# Minibinder design against a Thermoprotei SWIM-type domain-containing protein

Target sequence: MSVEETMNYVLKIPWHDIERNLISRVQLKKIIKLRIILDKREINYPIYFYVGEKRDHVMIPYVFCSCKNFTIRVMSKKKKPSCKHLIMLRLALDKSMYREIYIDDLTLLKKIINEIIRIGLSPTLRKLLYISRNRRYERGRTDGA

Starting binder: PPSPRERAFAKAQRELNRILERLLSKVESSDGSEDEKEKERKEKKELLEILKEVVERFARRYLRNFDDDDDDD

Predicted complex (target, then binder):
């Protein structure tokens, strides 16, 4: 499966088929948007994270997930057009149902990625999610539940 | 020499890298000074290299050290 075939597949999945698979709102809270603010400017950057109980994944919408299934079955063996994480990400994007973290230092991004590679999950990412949750409380929030 | 799996992944990786280059090479600030535009280009170049490294490092983790996933069933 080429990268363009994956992208077209994820773009073209009908909403009814996605919703019939019953991806719950709780599962969409596992989708995290990375927002990067450098010199008071937000950089449009296409990284999202999936936060599991014991494993995290790095995702680029439509085209890449760092999970084993994507690496082996999609990119290497070409048996599947996509992993489930990219389908969940598309639904999260379409519904605007994801959590966000903010960084102002690319060293933090590199640290998160390195943690996911080395131990399968990122404690730094979890710390940032906690900080973002508290900031939303202080501003009067829409609950991202 | 690389295995058939490694060659297939490397081809997909080159295609992905080309897509990522297009997505990130454009200057997003339309009205900044020339100094601001150059800073943005340098930032995006660094961010592009991070994305390429992500793809490369995760592939090495799974292709080198992993049997077939039984999720194929």
């Amino acid at each position: 499966m080429s990268v363009e075939e994956t992208m077209n597949y994820v773009l073209k999945i009908p909403w009814h088929d996605i919703e019939r698979n019953l991806i719950s709102r709780v599962q969409l809270k596992k989708i995290i948007k990375l927002r990067i603010i450098l010199d008071k400017r937000e950089i449009n950057y296409p990284i999202y994270f999936y936060v599991g109980e014991k494993r995290d994944h790095v995702m680029i919408p439509y085209v890449f997930c760092s999970c084993k299934n994507f690496t082996i079955r999609v990119m290497s063996k070409k048996k599947k057009p996509s992993c489930k994480h990219l389908i969940m990400l598309r639904l999260a994007l379409d519904k605007s149902m994801y959590r966000e973290i903010y960084i102002d230092d690319l060293t933090l991004l590199k640290k998160i990625i390195n943690e996911i590679i080395r131990i399968g999950l990122s404690p730094t990412l979890r710390k940032l999610l906690y900080i973002s949750r508290n900031r939303r409380y202080e501003r009067g929030r829409t609950d991202g539940a | 020499p690389p295995s058939p799996r490694e060659r297939a992944f490397a081809k997909a990786q080159r295609e992905l890298n080309r897509i990522l280059e297009r997505l990130l090479s454009k200057v997003e600030s339309s009205d900044g000074s020339e100094d601001e535009k150059e800073k943005e280009r340098k930032e995006k170049k660094e961010l592009l290299e991070i994305l390429k490294e992500v793809v490369e490092r995760f592939a090495r983790r799974y292709l080198r050290n992993f049997d077939d996933d039984d999720d194929d069933d």

All structures and binding effects described here were computed, and only experiments could confirm them.

## The acidic tail and the start of helix 2

In the first design, Asp73→Phe appeared inconsequential for predicted binding. The aspartate at the binder's tip had no steady partner, and phenylalanine only grazed target Asn69 and Lys80. The starting binder remained the parent sequence, the best so far and the basis for further replacements.

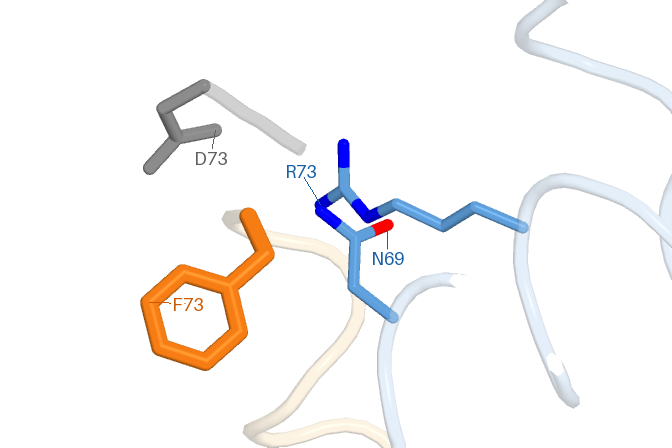
Asp73→Phe near target Asn69 and Arg73, with the old binder overlaid on the new pose (old side chain gray, new orange, target blue). Only one of the repeated predictions is pictured each time, with dashes for its possible hydrogen bonds; a bond that most other predictions lack is treated as absent in the text.

The Glu28→Val, Glu40→Asp variant was expected to bind on par with the parent sequence. Valine gave a previously unengaged loop position a contact with target Ile43. The shorter Asp40 kept the salt bridge to target Arg41 but stopped packing against it. Neither replacement was kept.

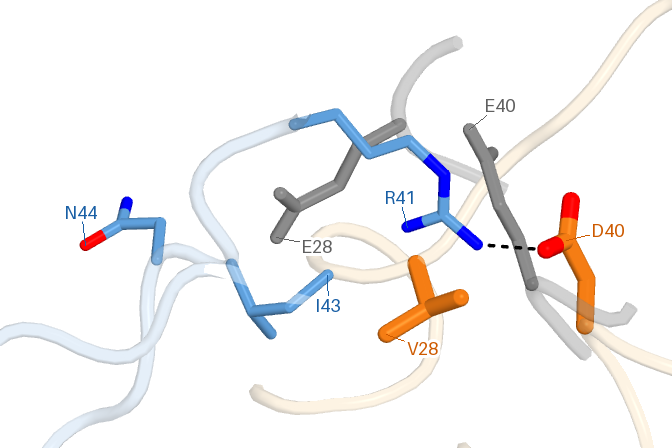
Glu28→Val and Glu40→Asp beside target Arg41, Ile43 and Asn44.

Edited by Glu40→Ala, the binder was predicted to bind about as strongly as before. Alanine gave up both the packing and the salt bridge with target Arg41, suggesting that this pairing contributed little, as is common for charges exposed to water. The parent sequence stood.

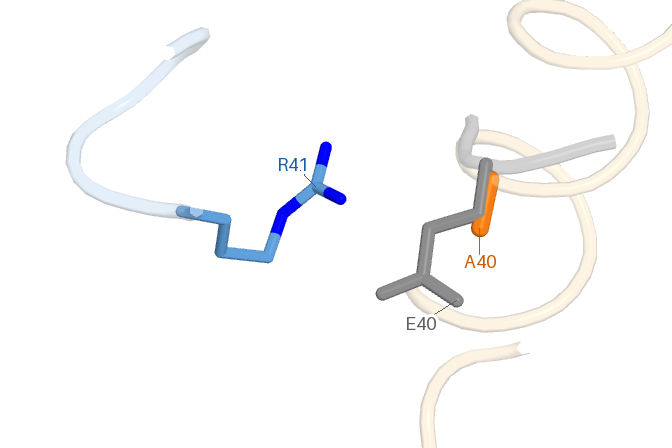
Glu40→Ala opposite target Arg41.

## The hydrophobic face and its borders

After Leu47→Asp and Phe58→Pro, the binder showed a large loss in predicted affinity and was discarded. No reliable pose emerged. Leu47 had rested against target Tyr45 and Leu106, and Phe58 against target Val58, Ser66, Ile116 and Ile117. Burying a charge is costly and proline disrupts helices, so either replacement could have been responsible.

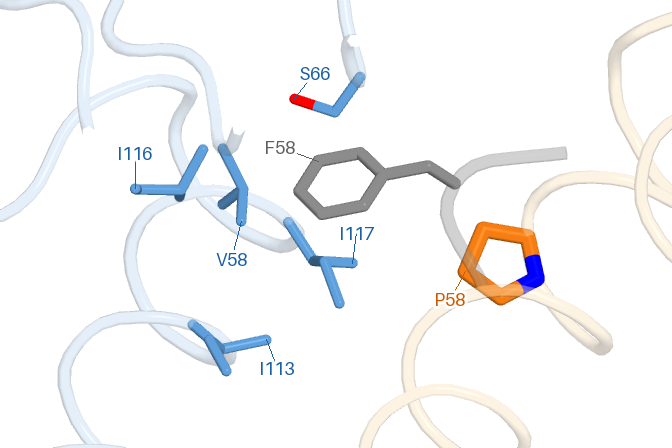
Phe58→Pro, overlaid on the earlier pose, among target Val58, Ser66, Ile113, Ile116 and Ile117.

When Glu15→Asp and Phe66→Met were introduced, computed affinity fell, and the pair was dropped. Glu15 had packed against target Val3 and hydrogen-bonded to its backbone, whereas the shorter aspartate only brushed Ser2 and Val3. Methionine likewise barely reached target Lys68 and Ile72, where Phe66 had packed. Either weakened contact might explain the decline.

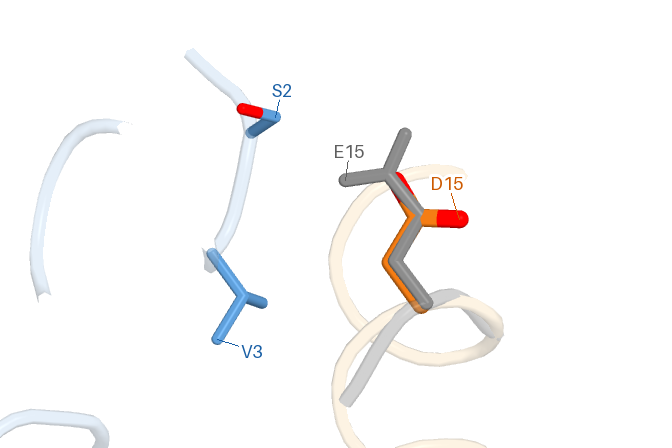
Glu15→Asp near target Ser2 and Val3.

Grafting Leu20→Glu and Asp70→Glu onto the parent sequence greatly loosened its predicted grip, so neither was retained. The variant could not be placed with confidence. Leu20 had packed on target Ile60, while Asp70 had only skimmed target Arg73. A carboxylate facing isoleucine seemed the likelier cause, although the replacements were not tested separately.

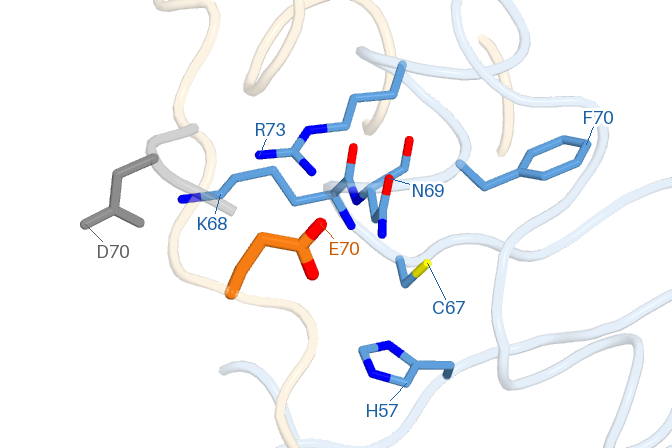
Asp70→Glu, overlaid on the earlier pose, near target Cys67, Lys68, Asn69 and Arg73.

Tyr62→Leu appeared detrimental to predicted binding and was set aside. Tyrosine had lain against target Cys67, Lys68 and Thr71. Leucine reached only Lys68 and Thr71, and neighbouring binder Leu63 lost its own contact with Thr71. A broad ring probably covered this surface better than a smaller, branched side chain.

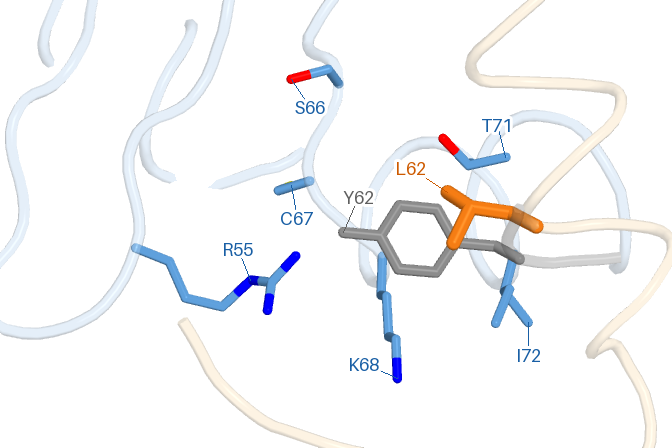
Tyr62→Leu beside target Cys67, Lys68, Thr71 and Ile72.

## Along helix 2 and into the tail

The Lys39→His variant was expected to match the parent sequence in binding and did not displace it. A salt bridge to target Asp39 became a hydrogen bond, so a full positive charge seemed unnecessary here.

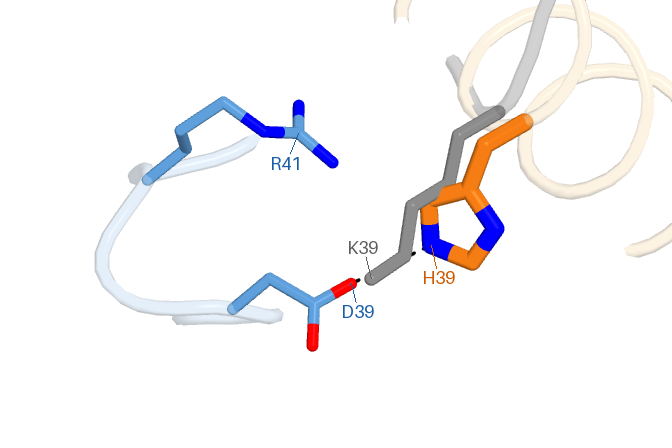
Lys39→His near target Asp39 and Arg41.

Edited by Val55→Phe and Asp73→Met, the binder was predicted to bind less strongly, and the parent sequence stayed. Phe55 packed on target Phe64 as valine had, while the formerly free position 73 just grazed target Asn69 and His85. Binder Leu47 gained packing, but Arg5 and Ala8 lost contacts with target Ser76. The bulkier ring may have shifted the helices, though its effect was not isolated.

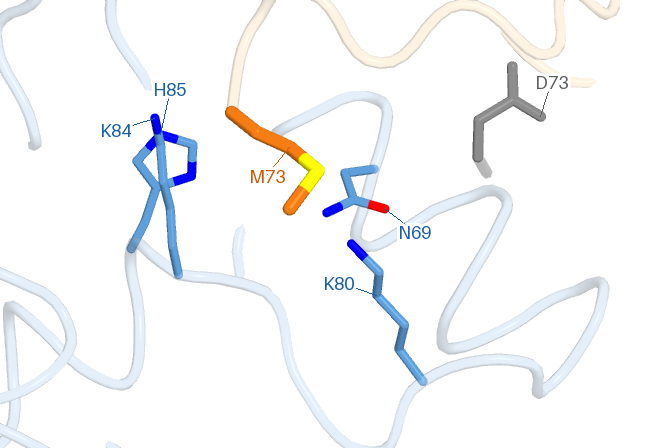
Asp73→Met, with the old binder overlaid on the new pose, near target Asn69, Lys80, Lys84 and His85.

After Ile50→Met, modelled affinity was lower than that of the parent sequence, which was retained. Both side chains packed on target Leu109 and Lys110, although binder Val54 and Phe58 now lost touch with target Val58. The contacts offered no firm explanation; compact isoleucine may have fitted better than flexible methionine.

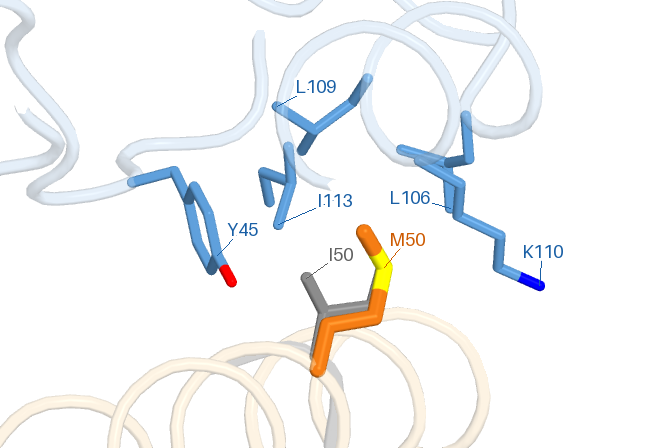
Ile50→Met among target Tyr45, Leu106, Leu109, Lys110 and Ile113.

When Tyr62→Arg was introduced, predicted affinity fell, and the design was abandoned. Arginine packed on target Lys68 and Ile72 but gave up Cys67 and Thr71, and binder Leu63 again lost Thr71. A positive charge beside Lys68 may have hurt, but the similar result with leucine pointed to the missing ring as a shared cause.

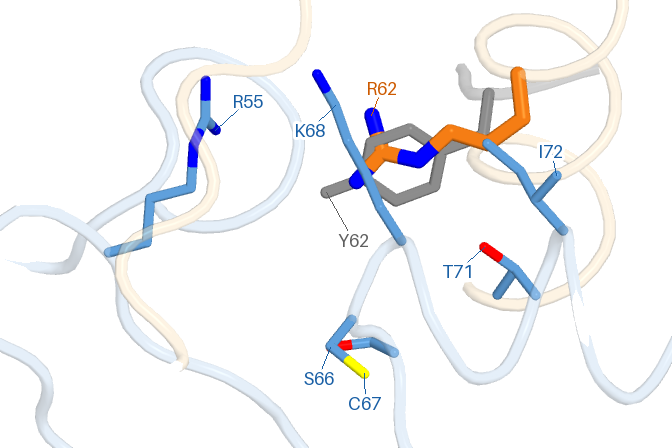
Tyr62→Arg beside target Cys67, Lys68, Thr71 and Ile72.

## The surface around target Met75 and Ser76

Grafting Ala12→Glu onto the parent sequence left its predicted grip about the same, and it was not adopted. Glutamate kept alanine's contact with target Met75 and added packing on Ser2, a salt bridge to Lys78 and a hydrogen bond to the Val3 backbone. However, binder Glu15 lost its own bond to that backbone, and Ala8 left target Ser76. Gains and losses may have cancelled.

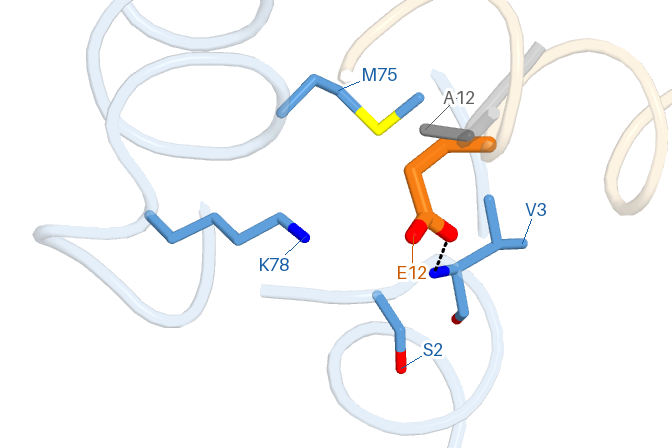
Ala12→Glu among target Ser2, Val3, Met75 and Lys78.

Together, Leu63→Phe and Phe66→Asp appeared neutral for predicted binding and were not carried forward. Position 63 traded packing on target Thr71 for a glancing touch on Ser76. Position 66 traded packing on target Lys68 and Ile72 for a salt bridge to Lys77, which perhaps compensated.

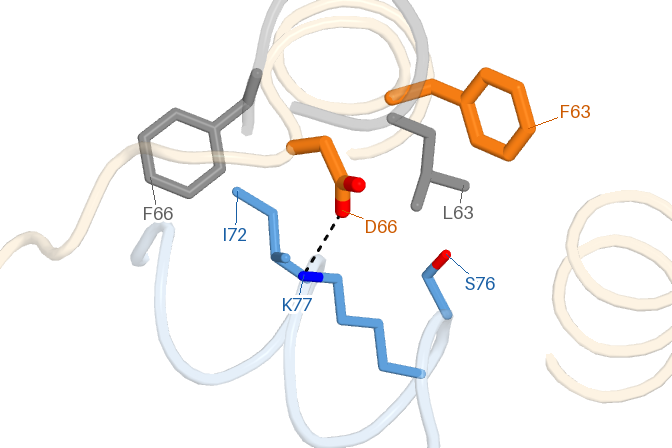
Leu63→Phe and Phe66→Asp, with the old binder overlaid on the new pose, near target Ile72, Ser76 and Lys77.

The Arg5→His, Gln13→Leu variant was expected to bind much like the parent sequence, which remained in place. Histidine maintained hydrogen bonding with target Ser76 and packed on Lys77, where arginine had brought like charges together. Leu13, like glutamine, scarcely reached target Met75. Any electrostatic relief was apparently small or offset by the packing that binder Ala8 and Leu63 lost.

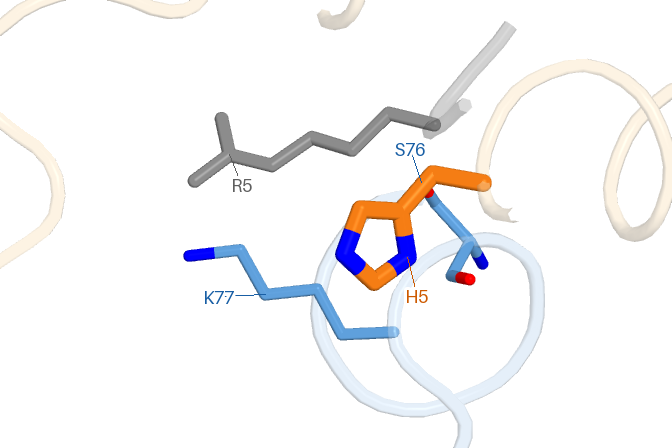
Arg5→His beside target Ser76 and Lys77.

## The target-facing side of helix 2

Edited by Ile50→Trp and Phe58→Tyr, the binder was predicted to bind less strongly, and both replacements were dropped. The complex had no dependable pose. Tryptophan may have been too large for Ile50's site against target Leu109 and Lys110, or tyrosine's hydroxyl may have suited the surface at target Ile116 and Ile117 poorly.

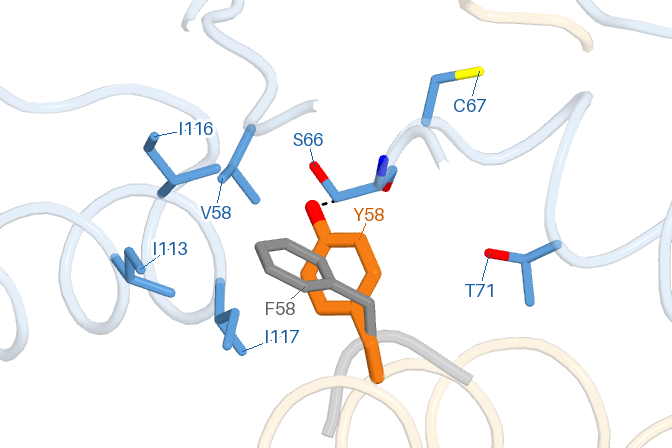
Phe58→Tyr among target Val58, Ser66, Ile113, Ile116 and Ile117.

After Glu43→Asn, the binder showed a large gain in predicted affinity, and this design became the parent sequence. Glutamate had packed on target Leu38 and formed a salt bridge with Arg41, but it also lay close to the negative Asp39. Neutral asparagine kept the Leu38 contact and hydrogen-bonded to Asp39. Turning repulsion into a hydrogen bond probably outweighed the lost salt bridge. Nearby, binder Leu23 and Val27 gained packing on target Tyr45 and Ile43, respectively, and Leu20 took over from Leu47 in hydrogen bonding to Tyr45.

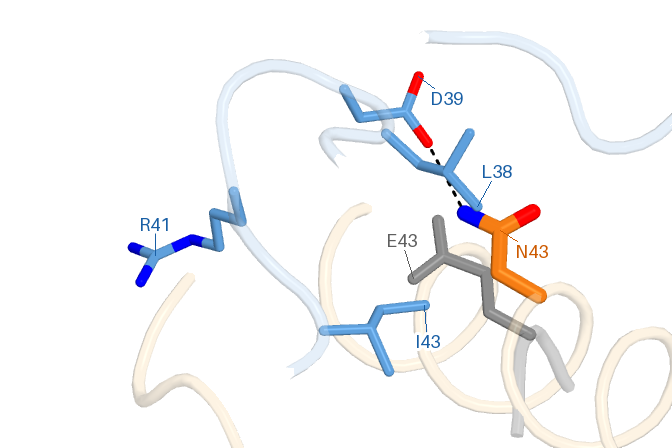
Glu43→Asn among target Leu38, Asp39, Arg41 and Ile43.

When Leu24→Met and Phe58→Val were added to this new parent sequence, predicted affinity rose, and both were kept. Methionine packed on target Tyr45 as leucine had. Binder Val58 retained the contact with target Ser66 and exchanged Ile116 and Ile117 for Phe64, while binder Leu16 gained target Met75. The smaller residue may have let the helices settle differently, but neither replacement could be credited alone.

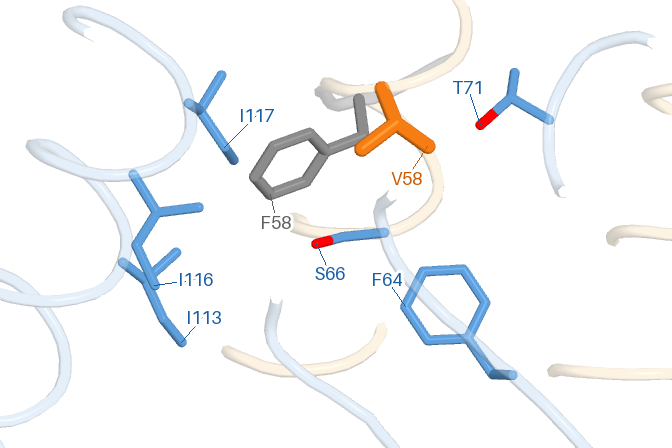
Phe58→Val among target Phe64, Ser66, Ile116 and Ile117.

## The complete interface

The best design combined Leu24→Met, Glu43→Asn and Phe58→Val. It had a confidently modelled interface and was predicted to bind far better than the starting binder.

Final binder: PPSPRERAFAKAQRELNRILERLMSKVESSDGSEDEKEKERKNKKELLEILKEVVERVARRYLRNFDDDDDDD

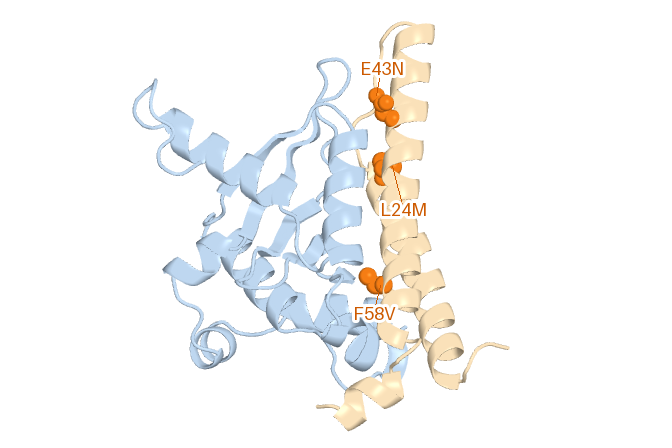
The final complex, with the target pale blue, the binder pale orange and the side chains that differ from the start as orange spheres.

The predictions favored a continuous hydrophobic face. Binder Leu20, Met24, Leu47 and Leu51 covered the target surface around Tyr45, Ile47 and Ile60. Binder Leu16, Val54, Val55 and Val58 gathered around target Phe64, and Phe9 lay on target Thr71, Met75 and Ser76. Isoleucine was preferred to methionine at binder position 50, and tyrosine to leucine or arginine at 62.

The clearest preference was for a neutral hydrogen-bonding side chain at binder position 43, opposite target Asp39. Binder positions 12, 39, 40 and 73 tolerated changes without benefit. On the less certain evidence of paired replacements, the predictions argued against acids at binder positions 20 and 47, proline at 58, and added bulk at 50 or 55.